Mutations in an antibody Fv modeled against a chytrid methylated-DNA--cysteine S-methyltransferase

The target was a DNA binding methylated-DNA--cysteine S-methyltransferase from Chytridiomycota incertae sedis, possibly a single domain of it, with the sequence: MAEYEDFRRKVLAAIRQIPEGKVTTYGHVAKLVGKPKHSRHVGAILRTLTRAEEGDVPWQRVINHRGRVSLRDPRDSVRRQAEILQAEGVEIHQDEWLQWTVSLRRHGWFPEARDIRL

The starting antibody Fv had the sequence: VH: EVQLQQPGPVLVKPGASVRMSCKASGYNFSNAGYNWVKQSHGKSLEWIGIIVPYSGETKYNQKFKGKATLTVDTSSSTAYMELNSLTSEDSAVYYCTRSDFGTDKGVTLEYWGQGTSVTVSS VL: DVVLTQTPLSLPVNIGDQASISCKSTKSLLDSDGDDLLDWYLQKPGQSPQLLIYLASNRDSGVPDRFSGSGSGTDFTLKISRVEAEDLGVYYCFQYINTATFGSGTKLEIK

Predicted complex (target, then binder):
Amino acid sequence: MAEYEDFRRKVLAAIRQIPEGKVTTYGHVAKLVGKPKHSRHVGAILRTLTRAEEGDVPWQRVINHRGRVSLRDPRDSVRRQAEILQAEGVEIHQDEWLQWTVSLRRHGWFPEARDIRL
Amino acid sequence: EVQLQQPGPVLVKPGASVRMSCKASGYNFSNAGYNWVKQSHGKSLEWIGIIVPYSGETKYNQKFKGKATLTVDTSSSTAYMELNSLTSEDSAVYYCTRSDFGTDKGVTLEYWGQGTSVTVSS
Amino acid sequence: DVVLTQTPLSLPVNIGDQASISCKSTKSLLDSDGDDLLDWYLQKPGQSPQLLIYLASNRDSGVPDRFSGSGSGTDFTLKISRVEAEDLGVYYCFQYINTATFGSGTKLEIK
């Protein structure tokens, strides 16, 4: 209860620090907030963003550990996330299974916890 | 809950073409790949190909290039497969399947329609 | 082309037995991310196939824990610790390292 609210607050604070033109993974966000086994909960938080939070939190900059463009809410469009990332200067490619991907080597942001402020 | 609805059995003549549908219900038709699978003799399974609605792009098993054509209609949330120049060897059950993108499962065949039985009679 | 060879082709069992099904690939199914791109499906009589195991060892939601997948690279195994009547049908392995192929199938049936 109080621990969840603290976790949610820290997750959003970490995501707000992802630079434009960069992406990170659900798993790395979970690591940054001290809960490395909770990557699924990061996705769940992003599905519960309010409309005000959607305008403030750069949710588009969080992708899966394979570099694939994805949202954990099946109602959201992969095309929308890809278009926003492209506008930010992130290159979008396709893998051999026609999924949209981002090179984590080229566009990844993987700071240590000491390098961000929660 | 994703559901894939396919038409019932069809009987067609050799040399004809058949176009079968796969109507998807559930969330976000475009955030997926739609596969087609042939089952002959009730045992042998063959992957035919995949189509991705958000790009319209396809990938085919080499065996089915020129035989099968995959399309989508995003406005109706429907995937299609057309088989041309039908012979008795095309008589089979054809499944549509959905692979959800943006999950950690890879390109799995997570959702299956009930299949359409195609019979090519001489 | 990747060929998947399943053994045995037919596996007669008694209810309560352990069952073990092998799937061997002509090429490694291990991708650059360290995942084995191999799934297991069950087709019960008169039904469409259903996903059991994805990425070699992960049970799909709702799949009983008596099912386990193991192996890596070219050699994979599906085990059922105690066979129940609802487990009867044909089991297929499936790979998608570049294009996709199914194994030949293993029919699990009552002795």

The site consisted mostly of loops and took in two stretches of the target, one from Asn64 to Arg79 and the other from Gln94 to Trp100. Below, H: and L: mark the antibody's heavy and light chains, target residues carry no prefix, and numbering is sequential along each chain. All structures were modeled, and all effects on binding are computed estimates that have not been tested by experiment. Each variant was built on, and compared with, the best design so far, called the reference.

The mutation H:Y54I, in CDR-H2, was predicted to impair binding. H:Tyr54 had bridged the two stretches of the site, packing against Val78 and Trp100 and hydrogen bonding to the backbones of Leu98 and Trp100, while its own backbone bonded to Arg79. Isoleucine has neither the ring nor the hydroxyl, which may explain the result, although this variant could not be placed reliably enough to describe its contacts. Tyrosine was retained.

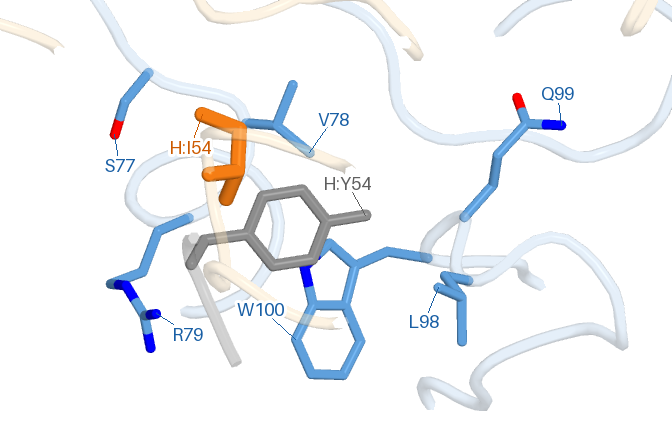
H:Y54I near Val78, Arg79, Leu98 and Trp100, with the old side chain in gray, the new one in orange and target residues in blue. In every panel, a dashed line is a polar contact in that particular model; the text goes by what most predictions agree on, which may be fewer bonds.

Predicted binding was stronger with H:S99T/L:D33Y/L:N98G. In CDR-L1, L:Asp33 had only grazed Arg66, whereas the longer tyrosine packed against it and hydrogen bonded to its backbone. Position H:99, in CDR-H3, made no persistent contact before or after, and L:98, in CDR-L3, remained at the fringe of Trp97. Elsewhere, H:Asn31 gained hydrogen bonds to the backbones of Asp76 and Val78, and L:Asp35 lost its packing on Arg66. The tyrosine offered the most direct explanation, but its contribution was not isolated. All three mutations entered the reference.

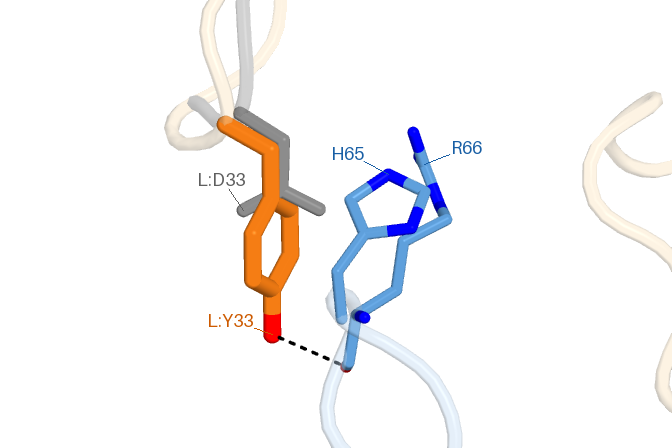
L:D33Y beside His65 and Arg66 of the target.

H:S55D, in CDR-H2, was computed to be unfavorable. The serine had lightly touched Arg79 and Gln94, and aspartate formed a hydrogen bond to Gln94. However, the neighboring H:Tyr54 lost its bonds to Arg79 and the Leu98 backbone, and H:Asn31 lost packing on Leu71. One new bond apparently did not compensate for disturbing these contacts, and the serine stayed.

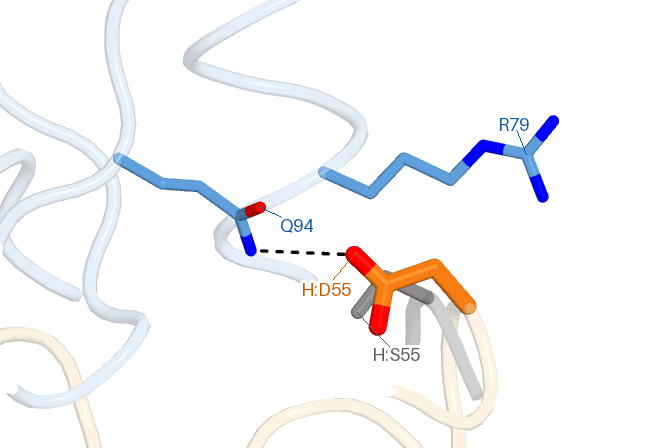
H:S55D with Arg79 and Gln94 of the target.

With L:D31E, in CDR-L1, predicted binding was essentially unchanged. Glutamate, one methylene longer than aspartate, preserved the salt bridge with Arg66, although L:Tyr33 lost its hydrogen bond to that residue's backbone. Either acid thus seemed able to pair with the flexible arginine in this setting. The mutation was not adopted.

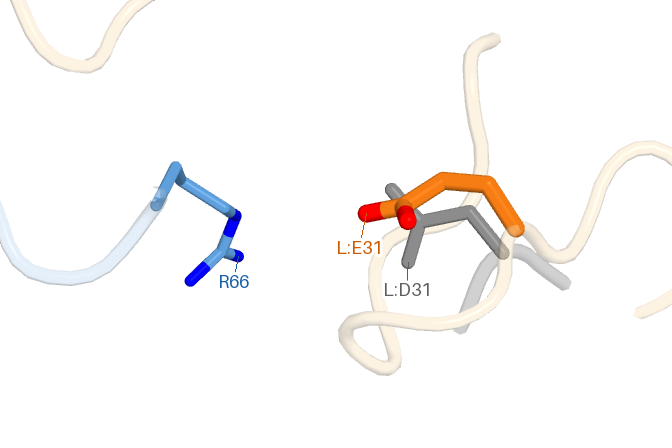
L:D31E next to the target's Arg66.

L:G98S made no appreciable difference by the score. Glycine had brushed Trp97, and serine brushed both Glu96 and Trp97 without forming a firm interaction. This peripheral position evidently had room for a small side chain but gained nothing from it, so the reference kept glycine.

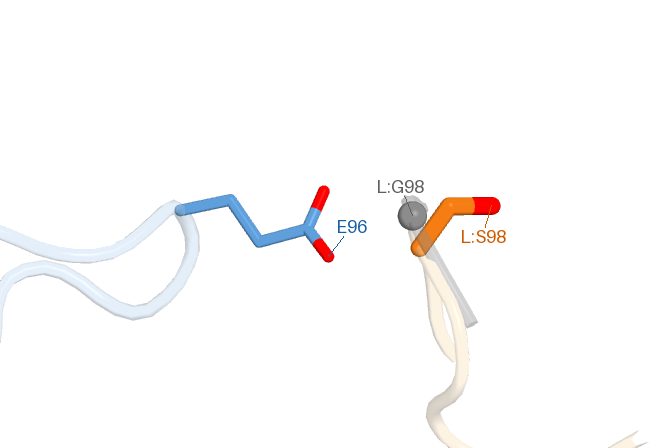
L:G98S near the target's Glu96.

H:S30E, in CDR-H1, was predicted to strengthen binding. The serine had made no lasting contact with the target, while glutamate formed a salt bridge with Arg79. Its greater reach and negative charge probably allowed a previously idle position to engage this helical arginine. The variant became the reference.

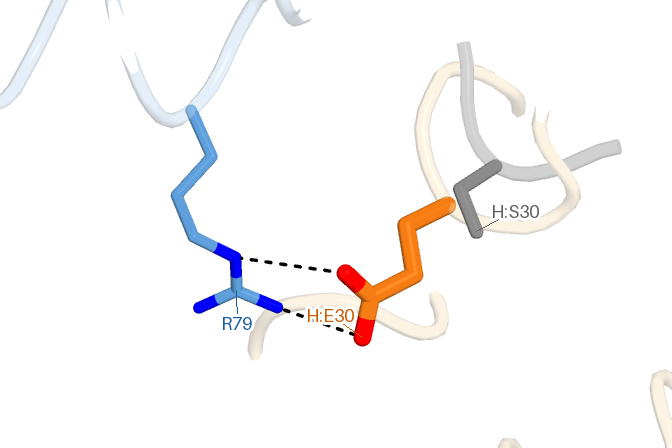
H:S30E and the target's Arg79.

The combination H:Y54F/H:S55L/H:F101L was inferior by the score. Phenylalanine at H:54 packed against Arg79 and Trp100, but the tyrosine's hydrogen bonds to Arg79 and the Leu98 backbone were gone. H:Leu55 packed on Gln94, Leu98 and Trp100, where serine had only skimmed Gln94, and in CDR-H3, H:Leu101 rested on Gln99 as phenylalanine had. The added nonpolar contact may have been a poor exchange for hydrogen bonds, consistent with H:Y54I, though no single mutation could be held responsible. None was kept.

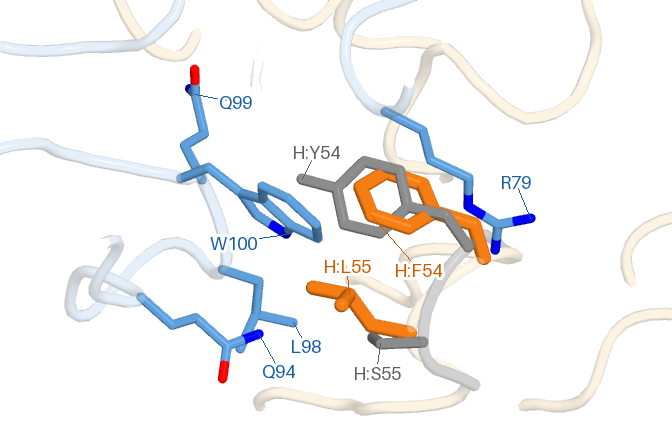
H:Y54F and H:S55L among Arg79, Gln94, Leu98, Gln99 and Trp100 of the target.

For H:E57K/L:Y33D/L:G98N, predicted binding was weaker. The charge reversal in CDR-H2 preserved packing on Leu98 but removed the hydrogen bond from H:Glu57 to Gln94. The other two mutations restored starting residues: L:Asp33 gave up the tyrosine's packing and backbone bond with Arg66, and L:Asn98, like glycine, made only glancing contact. The losses at Gln94 and Arg66 were both plausible causes and could not be separated. The reference was left as it was.

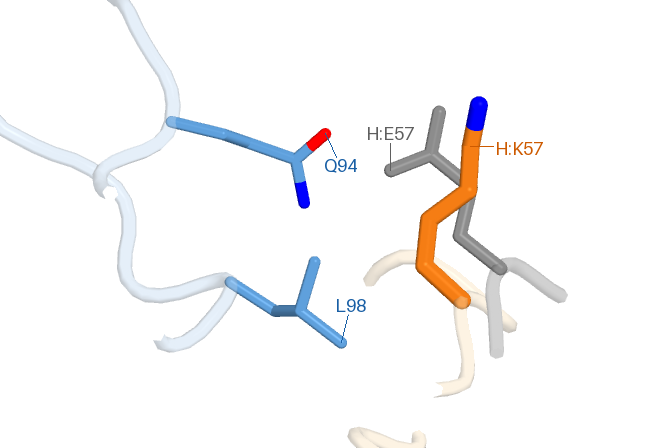
H:E57K alongside Gln94 and Leu98 of the target.

H:E30T was predicted to weaken binding. The salt bridge with Arg79 disappeared, and threonine, like the original serine, found no stable partner. Two short, neutral side chains had now fared worse than glutamate here, supporting the inference that the charge pair mattered. H:Glu30 remained.

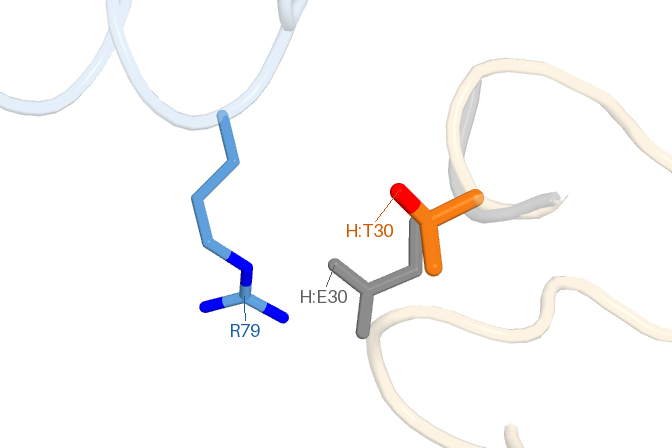
H:E30T shown with the target's Arg79.

The CDR-L1 mutation L:D36N was computed to be neutral. Neither aspartate nor its uncharged counterpart contacted the target consistently. Hydrogen bonds appeared elsewhere, from the H:Thr103 backbone to Asn64 and from L:Asp35 to His65, but they brought no predicted advantage, and the mutation was set aside.

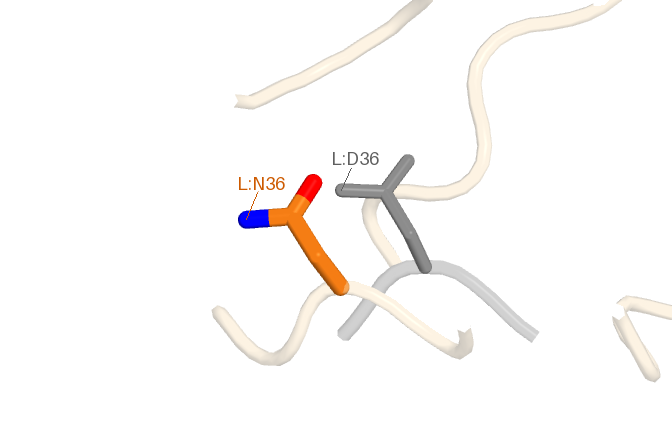
L:D36N, with no target residue close enough to be drawn.

H:Y27K/L:D31E/L:Y33H was computed to be unfavorable. In CDR-H1, H:Tyr27 had packed against Pro74, a contact that lysine did not maintain. L:His33 still lay against Arg66 but lacked the tyrosine's backbone hydrogen bond, and L:Glu31 only grazed the arginine where aspartate had formed a salt bridge. Because L:D31E alone had kept that bridge, its tolerance seemed to depend on the surrounding residues. The cost could not be apportioned among the three mutations, and all were discarded.

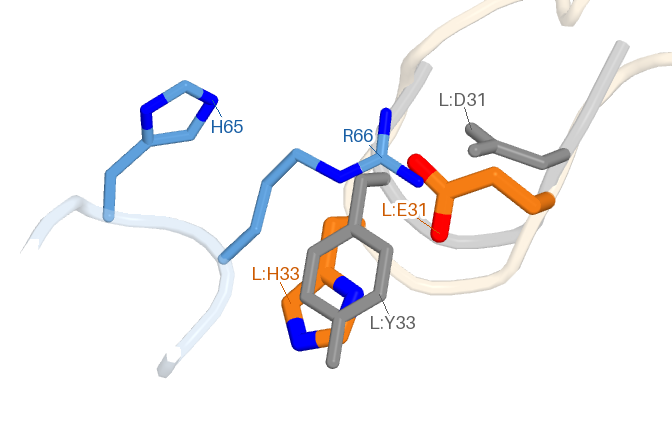
L:Y33H and L:D31E near His65 and Arg66 of the target.

Predicted binding stayed about level with L:I97L, in CDR-L3. Isoleucine had made marginal contact with Glu96, and leucine made none that persisted. L:Tyr33 gained packing on His65 and L:Asp35 a hydrogen bond to it, so added contact with this histidine again came without a computed benefit. Isoleucine was kept.

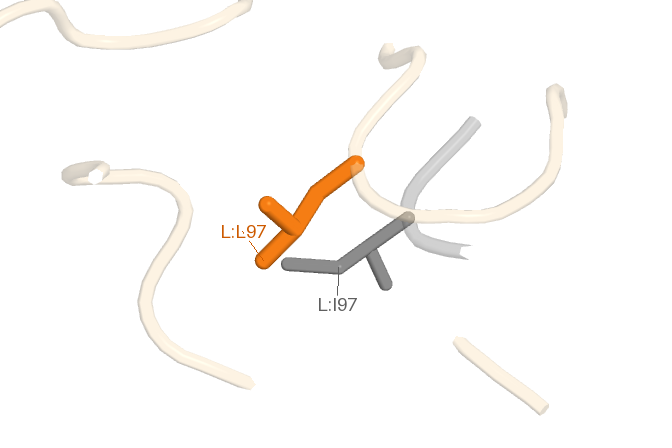
L:I97L, which has no target residue within drawing distance.

H:T58L, in CDR-H2, was inferior by the score. Both threonine and leucine lay at the very edge of Leu98, so the contacts did not explain the difference. The branched threonine might have helped maintain the local backbone shape, but this was conjecture. The mutation was not carried forward.

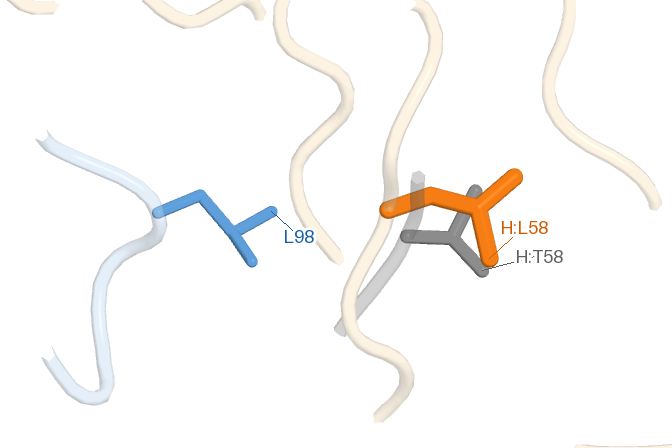
H:T58L near the target's Leu98.

H:V52A, also in CDR-H2, was predicted to improve binding. Alanine still packed on Leu98, as valine had, and H:Ile50 now did so too. H:Ser55 gained a hydrogen bond to Gln94, while H:Glu57 exchanged its own bond to Gln94 and its contact with Leu98 for packing on Gln94. Removing two methyl groups may have let the loop settle more comfortably around Leu98. This variant became the reference.

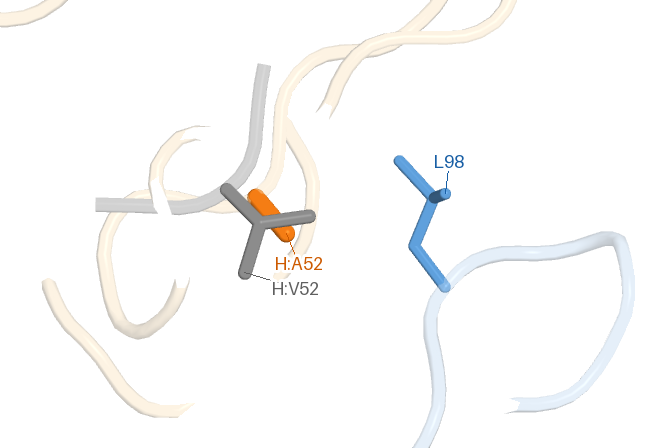
H:V52A against the target's Leu98.

The best design overall therefore carried H:S30E/H:V52A/H:S99T/L:D33Y/L:N98G. It was far superior to the starting Fv by the score, although confidence in its modeled interface was only moderate.

Its sequence was: VH: EVQLQQPGPVLVKPGASVRMSCKASGYNFENAGYNWVKQSHGKSLEWIGIIAPYSGETKYNQKFKGKATLTVDTSSSTAYMELNSLTSEDSAVYYCTRTDFGTDKGVTLEYWGQGTSVTVSS VL: DVVLTQTPLSLPVNIGDQASISCKSTKSLLDSYGDDLLDWYLQKPGQSPQLLIYLASNRDSGVPDRFSGSGSGTDFTLKISRVEAEDLGVYYCFQYIGTATFGSGTKLEIK

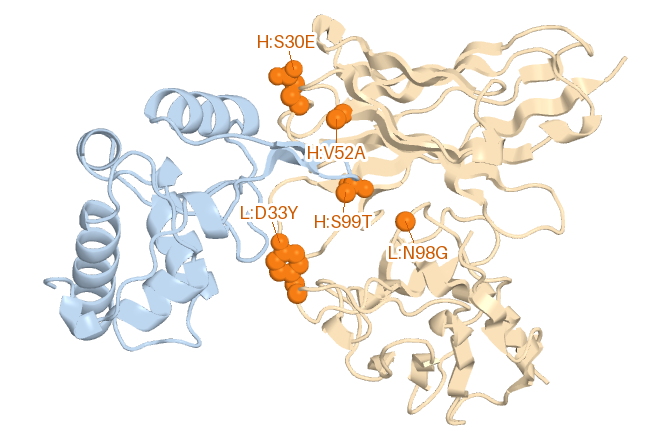
The final complex, with the target in pale blue, the Fv in pale orange and side chains that differ from the start as orange spheres.

Taken together, the predictions favored a binder that met the target's arginines with acids and its hydrophobic residues with closely fitted side chains. Arg79 was best served by glutamate at H:30, and Arg66 by L:Asp31 and L:Asp35, with L:Tyr33 adding packing and a backbone bond. Tyrosine was preferred at H:54, where it combined a ring against Val78 and Trp100 with hydrogen bonds to the target backbone. Around Leu98 and Gln94, the models favored small residues, alanine at H:52 and serine at H:55. Trp97 was held by H:Trp47, H:Ile50, H:Lys59, H:Val107, L:Tyr96 and L:Ala100, while H:Asn31 engaged Leu71, Asp76 and Val78, though none of these positions was varied. The predictions argued against a nonpolar replacement for H:Tyr54, a short neutral residue at H:30, aspartate at H:55, leucine at H:58, and combinations that loosened the hold on Arg66. The conservative changes tried at L:36, L:97 and L:98 offered no computed gain.